The target is a DUF2237 domain-containing protein.

Target sequence: MKLVILTIFLFSIDVTSSKVEQTNVFGKRLQSCSTSPLTGYYRTGSCEWHGSSDYGVHTICAQMTNEFLAFTRSHGNDLSTSQNSSGFPGLHENDRWCLCAARWQEALAAKVAPPVILQATHRITLEYTKLSELRKNAYRNKNQRRMQPKK

Starting binder sequence: DDDDDDDDDAERRLERYFSPIVLEFMRLRYRRHGFSPDARFRPFGDGPGDRLSPEVRELIERYLRRYLRR

Here is the predicted structure of the unmutated complex.
């Protein structure tokens, strides 16, 4: 009885032991993407992954640009128009959102991919796109431009 | 031939709604993590409230059927 209770308790404490860990593309703790607007497929503010119910793999935390918003709207993904019935105010430039991986890839191919916040982008994304492509499009603070090695 | 082209017709019709890149993603997503038969959510959109019409959902299911065993 004690051993069984202890085993059940340990598994119960680690409720997520059978789930994908919420880690970013570096294998570190997944950071929040945005709580205002409140994003995430599960509307937790983080680009979490919990399995097959999220068909679009909404795991890329990206900072909106006007170019991306116009592009993705023209491709059937309207993020700009408010939807009063759902309380969705529409996204604007510089808002952060957990994007469908396919929509980010579509924008990448058209050279209008929005910058990615890597620390807030779930590692499951790497099943669908390369880390090198995410890094090339990483959000960069204007202070971070001097971090590139120069010859 | 025409009736046997349902899978090709489905892909052609889906291209009105999704780029080839999104269609390829649908196939890869299915192969890696499976496909839920309930497509009431917005699997390839990022906003609230946009649901797949029954017509588009049927086209997606037909397009992906060649990856279903049976």
């Amino acid at each position: 009885m004690k051993l069984v209770i202890l085993t059940i308790f340990l598994f119960s404490i680690d409720v997520t032991s059978s789930k994908v860990e919420q880690t970013n593309v570096f294998g570190k703790r997944l950071q929040s993407c945005s709580t205002s607007p409140l994003t995430g497929y599960y509307r937790t503010g983080s680009c979490e992954w919990h399995g097959s119910s999220d068909y679009g793999v909404h795991t890329i935390c990206a900072q909106m640009t006007n170019e991306f918003l116009a592009f993705t709207r023209s491709h059937g993904n309207d993020l700009s128009t408010s939807q009063n019935s759902s309380g969705f105010p529409g996204l604007h430039e510089n808002d952060r959102w957990c994007l469908c991986a396919a929509r980010w890839q579509e924008a990448l191919a058209a050279k209008v991919a929005p910058p990615v916040i890597l620390q807030a982008t779930h590692r499951i994304t790497l099943e669908y796109t390369k880390l090198s492509e995410l890094r090339k499009n990483a959000y960069r603070n204007k202070n971070q431009r001097r971090m590139q090695p120069k010859k | 031939d025409d009736d046997d082209d349902d899978d090709d017709d489905a892909e052609r019709r889906l291209e009105r709604y999704f780029s080839p890149i999104v269609l390829e993603f649908m196939r890869l997503r299915y192969r890696r993590h499976g496909f839920s038969p309930d497509a009431r959510f917005r699997p390839f959109g990022d906003g609230p409230g946009d649901r797949l019409s029954p017509e588009v959902r049927e086209l997606i299911e037909r397009y992906l059927r060649r990856y279903l065993r049976r």

Every structure and every effect on binding described here is computed rather than measured.

Binder R29 hydrogen-bonds to the backbone of target S52, D54 and Y55, while binder D38 has no steady contact and D50 only grazes target Q83. Would R29Q+D38L+D50V tighten or loosen the grip on the target? Tighten it, by prediction, and this variant becomes the incumbent, the design we build on. Q29 hydrogen-bonds to the target's Y55 backbone and to Y128, L38 brushes target Y55, and V50 has no steady partner. Glutamine may suit this spot by bridging the two tyrosines, though removing two negative charges could also contribute.

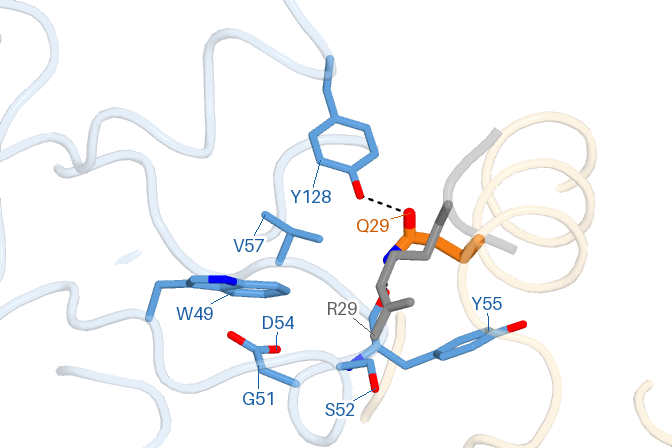
R29Q beside target S52, D54, Y55 and Y128, with the old side chain gray, the new one orange and target residues blue. Each close-up shows one of several predicted models, with close polar atoms joined by dashes; a bond that most other predictions lack is treated as absent in the text.

The backbone of binder Y30 bonds to target Y55, R32 rests against target Y128, and P48 against target S86 and F88. Is binding preserved in Y30D+R32W+P48F? No, it is predicted to fall sharply. The binder cannot be placed reliably, so there are no contacts to tell us which substitution is responsible.

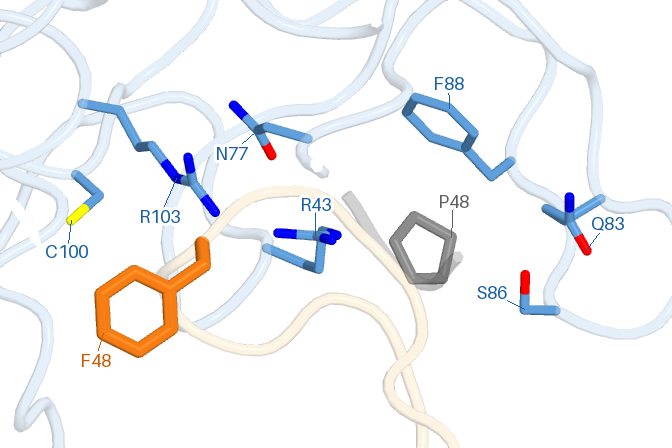
P48F laid onto the incumbent's pose, near target S86 and F88.

Binder D46, in a loop, hydrogen-bonds with target N77, W97 and C100. Q29 bridges the target tyrosines, and M26 has no steady contact. Is M26L+Q29N+D46H harmful or helpful? Very harmful, the prediction says, and no dependable complex emerges. Histidine may not fit the aspartate's bonding network, and asparagine may be too short for the bridge.

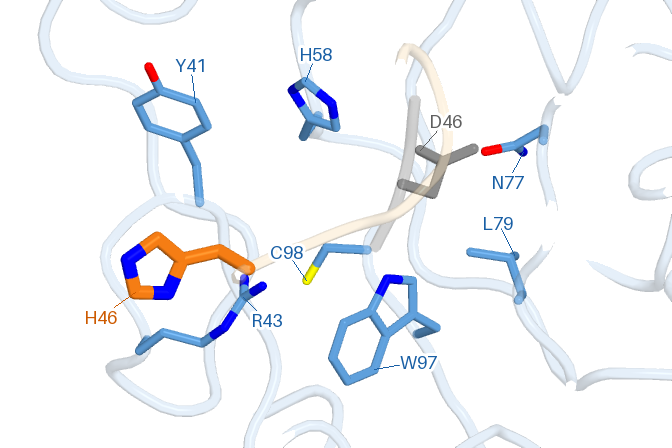
D46H overlaid on the incumbent's pose, among target H58, N77, L79 and W97.

Binder I21 lies against target Q105 and E106, L28 against target Y128, and L38 brushes target Y55. Would I21E+L28R+L38A bind less well than the incumbent? Yes, far less well, as modelled. E21 meets target E106 and A109, R28 hardly reaches target Y128, and A38 has no steady contact. Setting one glutamate against another plausibly costs the most.

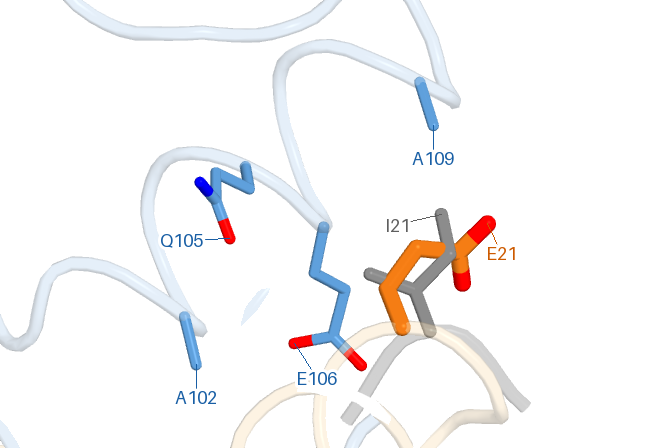
I21E beside target Q105, E106 and A109.

In the binder's second helix, M26 has no steady partner and R32 leans on target Y128; in the loop, P48 meets target S86 and F88. Would M26R+R32P+P48A tighten or loosen the grip? Loosen it greatly, by computation, leaving no trustworthy bound arrangement. Proline lacks the backbone hydrogen a helix uses, so R32P is a reasonable suspect.

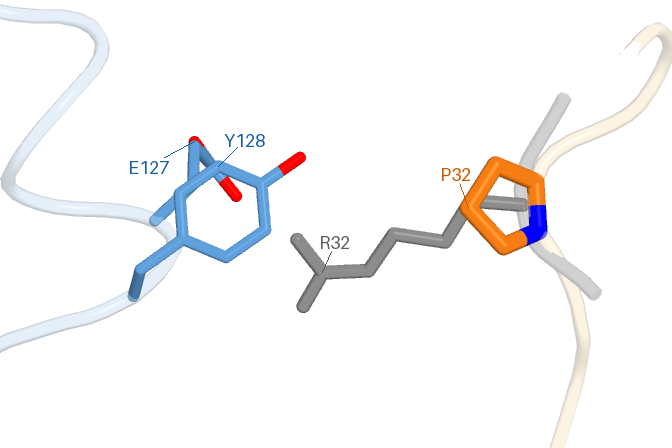
R32P laid onto the incumbent's pose, beside target E127 and Y128.

Binder Y17 skims target H75, G76 and R103, and V22 sits against target R103 and E106. Is binding preserved in Y17T+V22F? No, predicted binding is much reduced. T17 stays marginal, F22 trades target E106 for A102, and binder D46 gains target H58 while losing its packing against N77. Perhaps the bulky ring shifts how the binder sits.

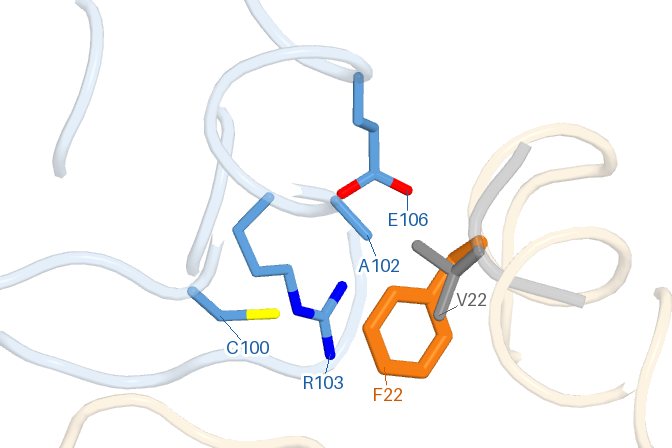
V22F near target A102, R103 and E106.

Binder Q29 links target Y55 and Y128, while R42 bonds through its backbone to target H58 and lies near the like-charged target R43. Is Q29R+R42A harmful or helpful? Harmful to predicted binding, apparently. R29 regains its bonds to the target backbone but lacks the hydrogen bond to Y128. A42 has no steady contact, and binder Y30 loses its bond to target Y55. This fits a preference for glutamine at position 29 without isolating it.

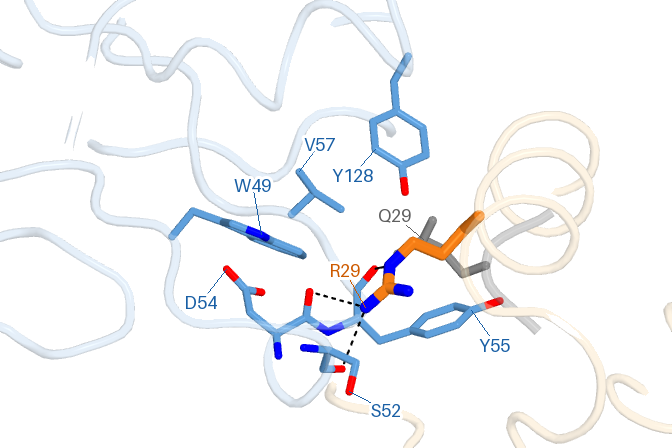
Q29R among target S52, D54, Y55 and Y128.

Binder H33 touches target S52, and G47 only grazes target N77, L79 and F88. Would H33Y+G47A bind less well than the incumbent? No, it is expected to bind better, and both substitutions are carried forward. Y33 reaches target W49 as well as S52, A47 settles against target F88, and binder P48 adds contacts with target R43, S86 and W97. Both larger side chains probably fill space beside aromatic rings, so we cannot credit just one.

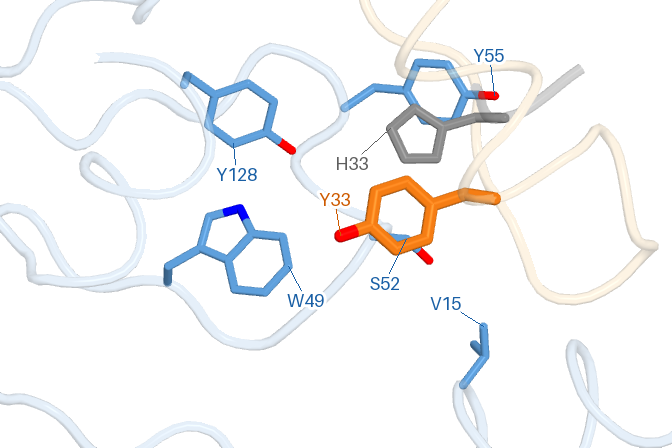
H33Y near target W49, S52 and Y55.

Binder R66, in the third helix, has no steady contact with the target. Would R66H tighten or loosen the grip? Neither, likely: the prediction hardly moves, and the incumbent stays. Histidine finds no partner either, as we might expect away from the interface.

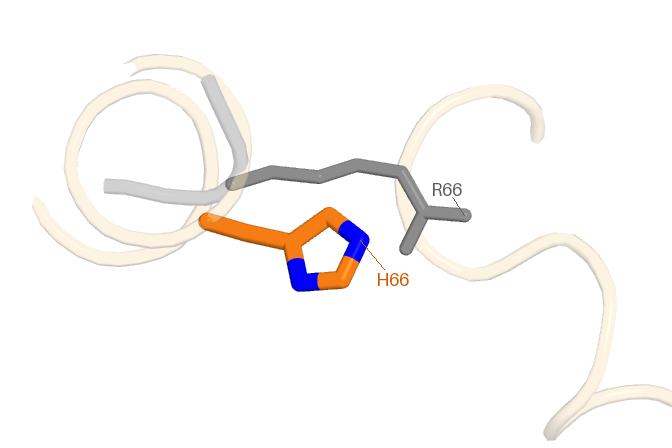
R66H, with no target residue close enough to draw.

In the binder's loop, S36 has no steady partner, and G45 bonds through its backbone to target H58. Is binding preserved in S36R+G45S? Yes, essentially preserved in the model, though neither substitution is kept. R36 hydrogen-bonds to target S52 and lies against Y55, and S45 retains the backbone bond. Binder P48 loses its bond to target S86, which may offset the gains.

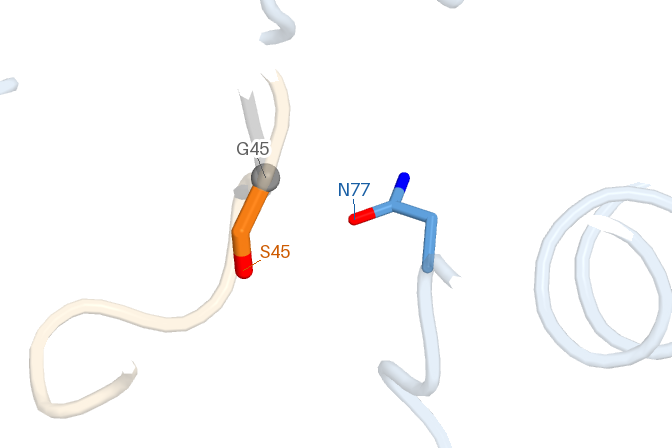
G45S beside target N77.

Binder S19 hydrogen-bonds to target E106, Q29 bonds to target Y55 and Y128, and L38 now has no steady contact. Is S19L+Q29L+L38E harmful or helpful? Severely harmful, as computed, with no reliable placement of the binder. Leucine side chains cannot hydrogen-bond, so the variant probably gives up two polar anchors at once.

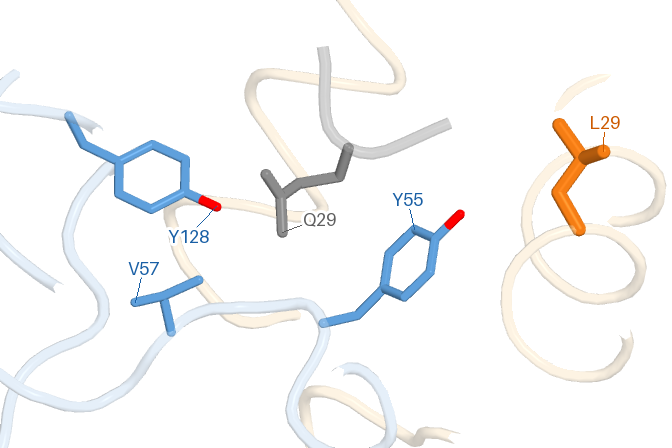
Q29L overlaid on the incumbent's pose, near target Y55, V57 and Y128.

Binder R32 hydrogen-bonds to target Y128 and the E127 backbone, S19 holds target E106, and Y30 skims target Y55. Would S19A+Y30F+R32N bind less well than the incumbent? Yes, far less well by prediction, and its position on the target is uncertain. Alanine lacks serine's hydroxyl and asparagine lacks arginine's reach; either could explain the loss.

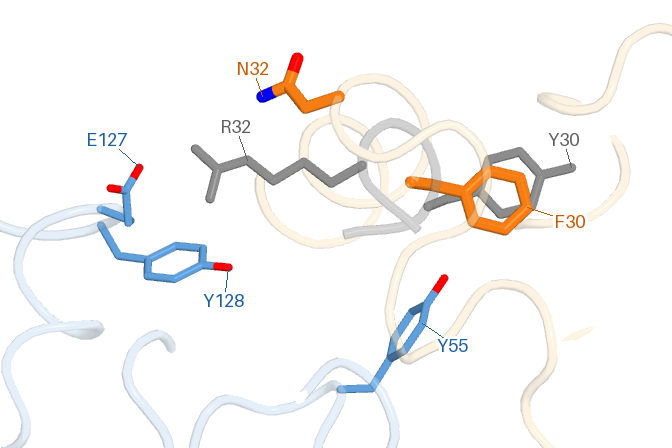
R32N and Y30F laid onto the incumbent's pose, near target Y55, E127 and Y128.

Binder Q29 spans the target's Y55 and Y128, R42 now rests on target Y41, and A47 on target F88. Would Q29R+R42N+A47G tighten or loosen the grip? Loosen it considerably, the model suggests. Binder R29 and R32 both lose hold of target Y128, N42 just grazes target R103, and G47 scarcely reaches target F88. Weaker contact with these two aromatic residues is a likely cause.

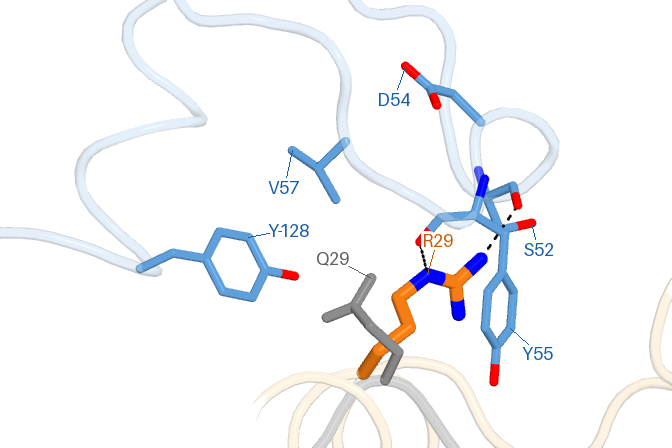
Q29R beside target S52, Y55 and Y128.

Binder F18 lightly touches target R103, Y30 skims target Y55, and R40 brushes target S53 and Y55. Is binding preserved in F18Y+Y30A+R40E? Preserved and improved, by prediction, so this becomes the incumbent. Y18 remains marginal, A30 bonds through its backbone to target Y55, and E40 has no steady contact. Position 30 seems not to need a ring, but these small contact changes do not clearly explain the gain.

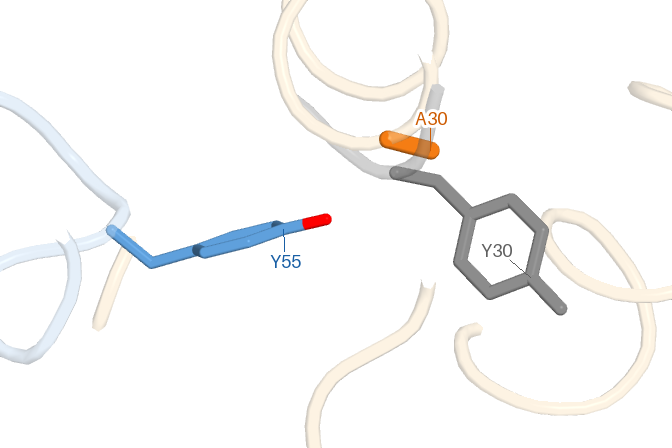
Y30A beside target Y55.

Binder R42 now makes only glancing contact with target Y41 and H58. Is R42D harmful or helpful? Helpful to computed binding, apparently, and it is carried forward. D42 has no steady contact, yet as the sole substitution it earns the credit. Charge may be the reason: the old arginine lay near target R43 in an earlier incumbent, and aspartate would relieve any such repulsion.

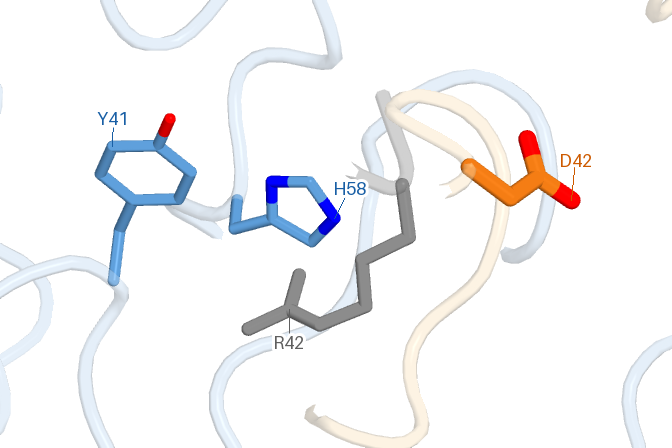
R42D near target Y41 and H58.

Binder Y17 grazes target H75, L28 lies against target Y128, and the G45 backbone bonds to target H58. Would Y17R+L28R+G45S bind less well than the incumbent? No, about as well in the model, and the incumbent stands. R17 and S45 keep the old contacts, while R28 leaves target Y128; new packing by binder F25, P43 and F44 may compensate. Since L28R is tolerated here, I21E looks more suspect in the earlier I21E+L28R+L38A.

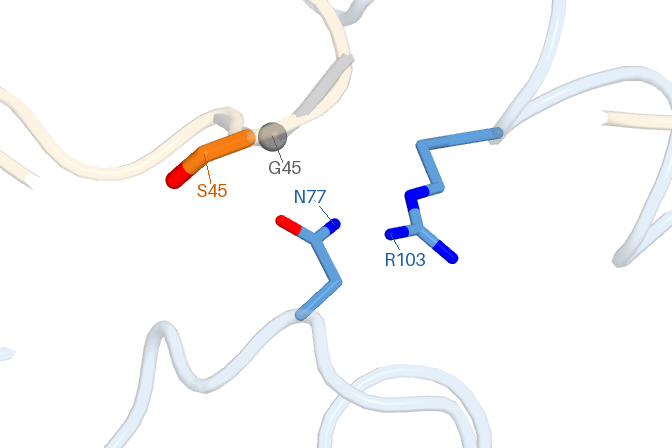
G45S near target N77 and R103.

Binder S19 hydrogen-bonds to target E106, Q29 to target Y55 and Y128, and D46 to target N77, W97 and C100. Would S19A+Q29Y+D46V tighten or loosen the grip? Loosen it drastically, by prediction, with no credible complex to inspect. Alanine and valine cannot form side-chain hydrogen bonds, and tyrosine may crowd the glutamine's site.

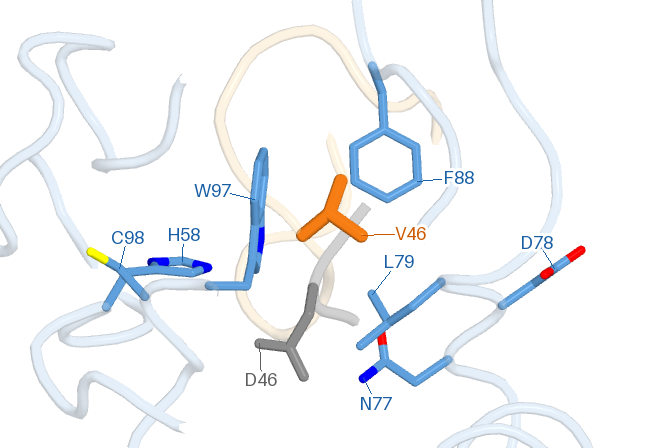
D46V overlaid on the incumbent's pose, among target N77, L79 and W97.

The best design overall, predicted to bind far better than the start, carries F18Y+R29Q+Y30A+H33Y+D38L+R40E+R42D+G47A+D50V.

Final binder sequence: DDDDDDDDDAERRLERYYSPIVLEFMRLQARRYGFSPLAEFDPFGDAPGVRLSPEVRELIERYLRRYLRR

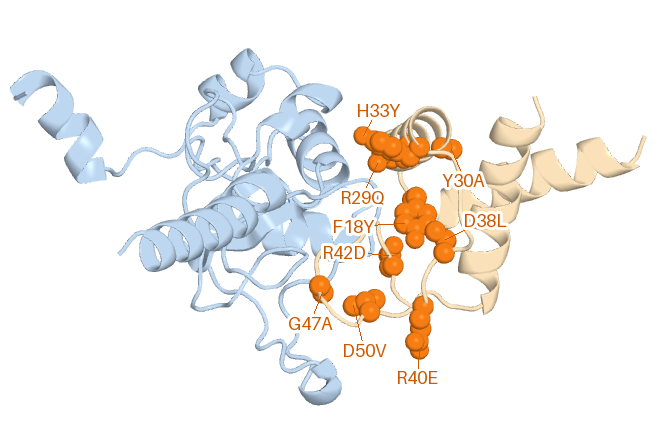
The final complex, with the target pale blue, the binder pale orange and side chains that differ from the start as orange spheres.

So what does this target want from a binder? The predictions favor a helix and a loop working together. Along the binder's second helix, hydrophobic I21, V22 and F25 cover a target surface that includes V57, A102, R103, Q105 and Y128, and just before it the S19 hydroxyl holds target E106. Glutamine at 29 bridges target Y55 and Y128, arginine at 32 forms a salt bridge with target E127, and tyrosine at 33 reaches target W49. In the binder's loop, the predictions favor aspartate over arginine at 42, a small residue at 45 with its backbone bonded to target H58, aspartate at 46 for target N77 and C100, and alanine and proline at 47 and 48 against target F88.

They disfavor variants that disturb the hydrogen bonds at binder positions 19, 29, 32 or 46, put an acid at 21 or a bulky ring at 22, or place proline in the second helix. Each of those warnings comes from substitutions made in combination, so the blame on any one position remains an inference.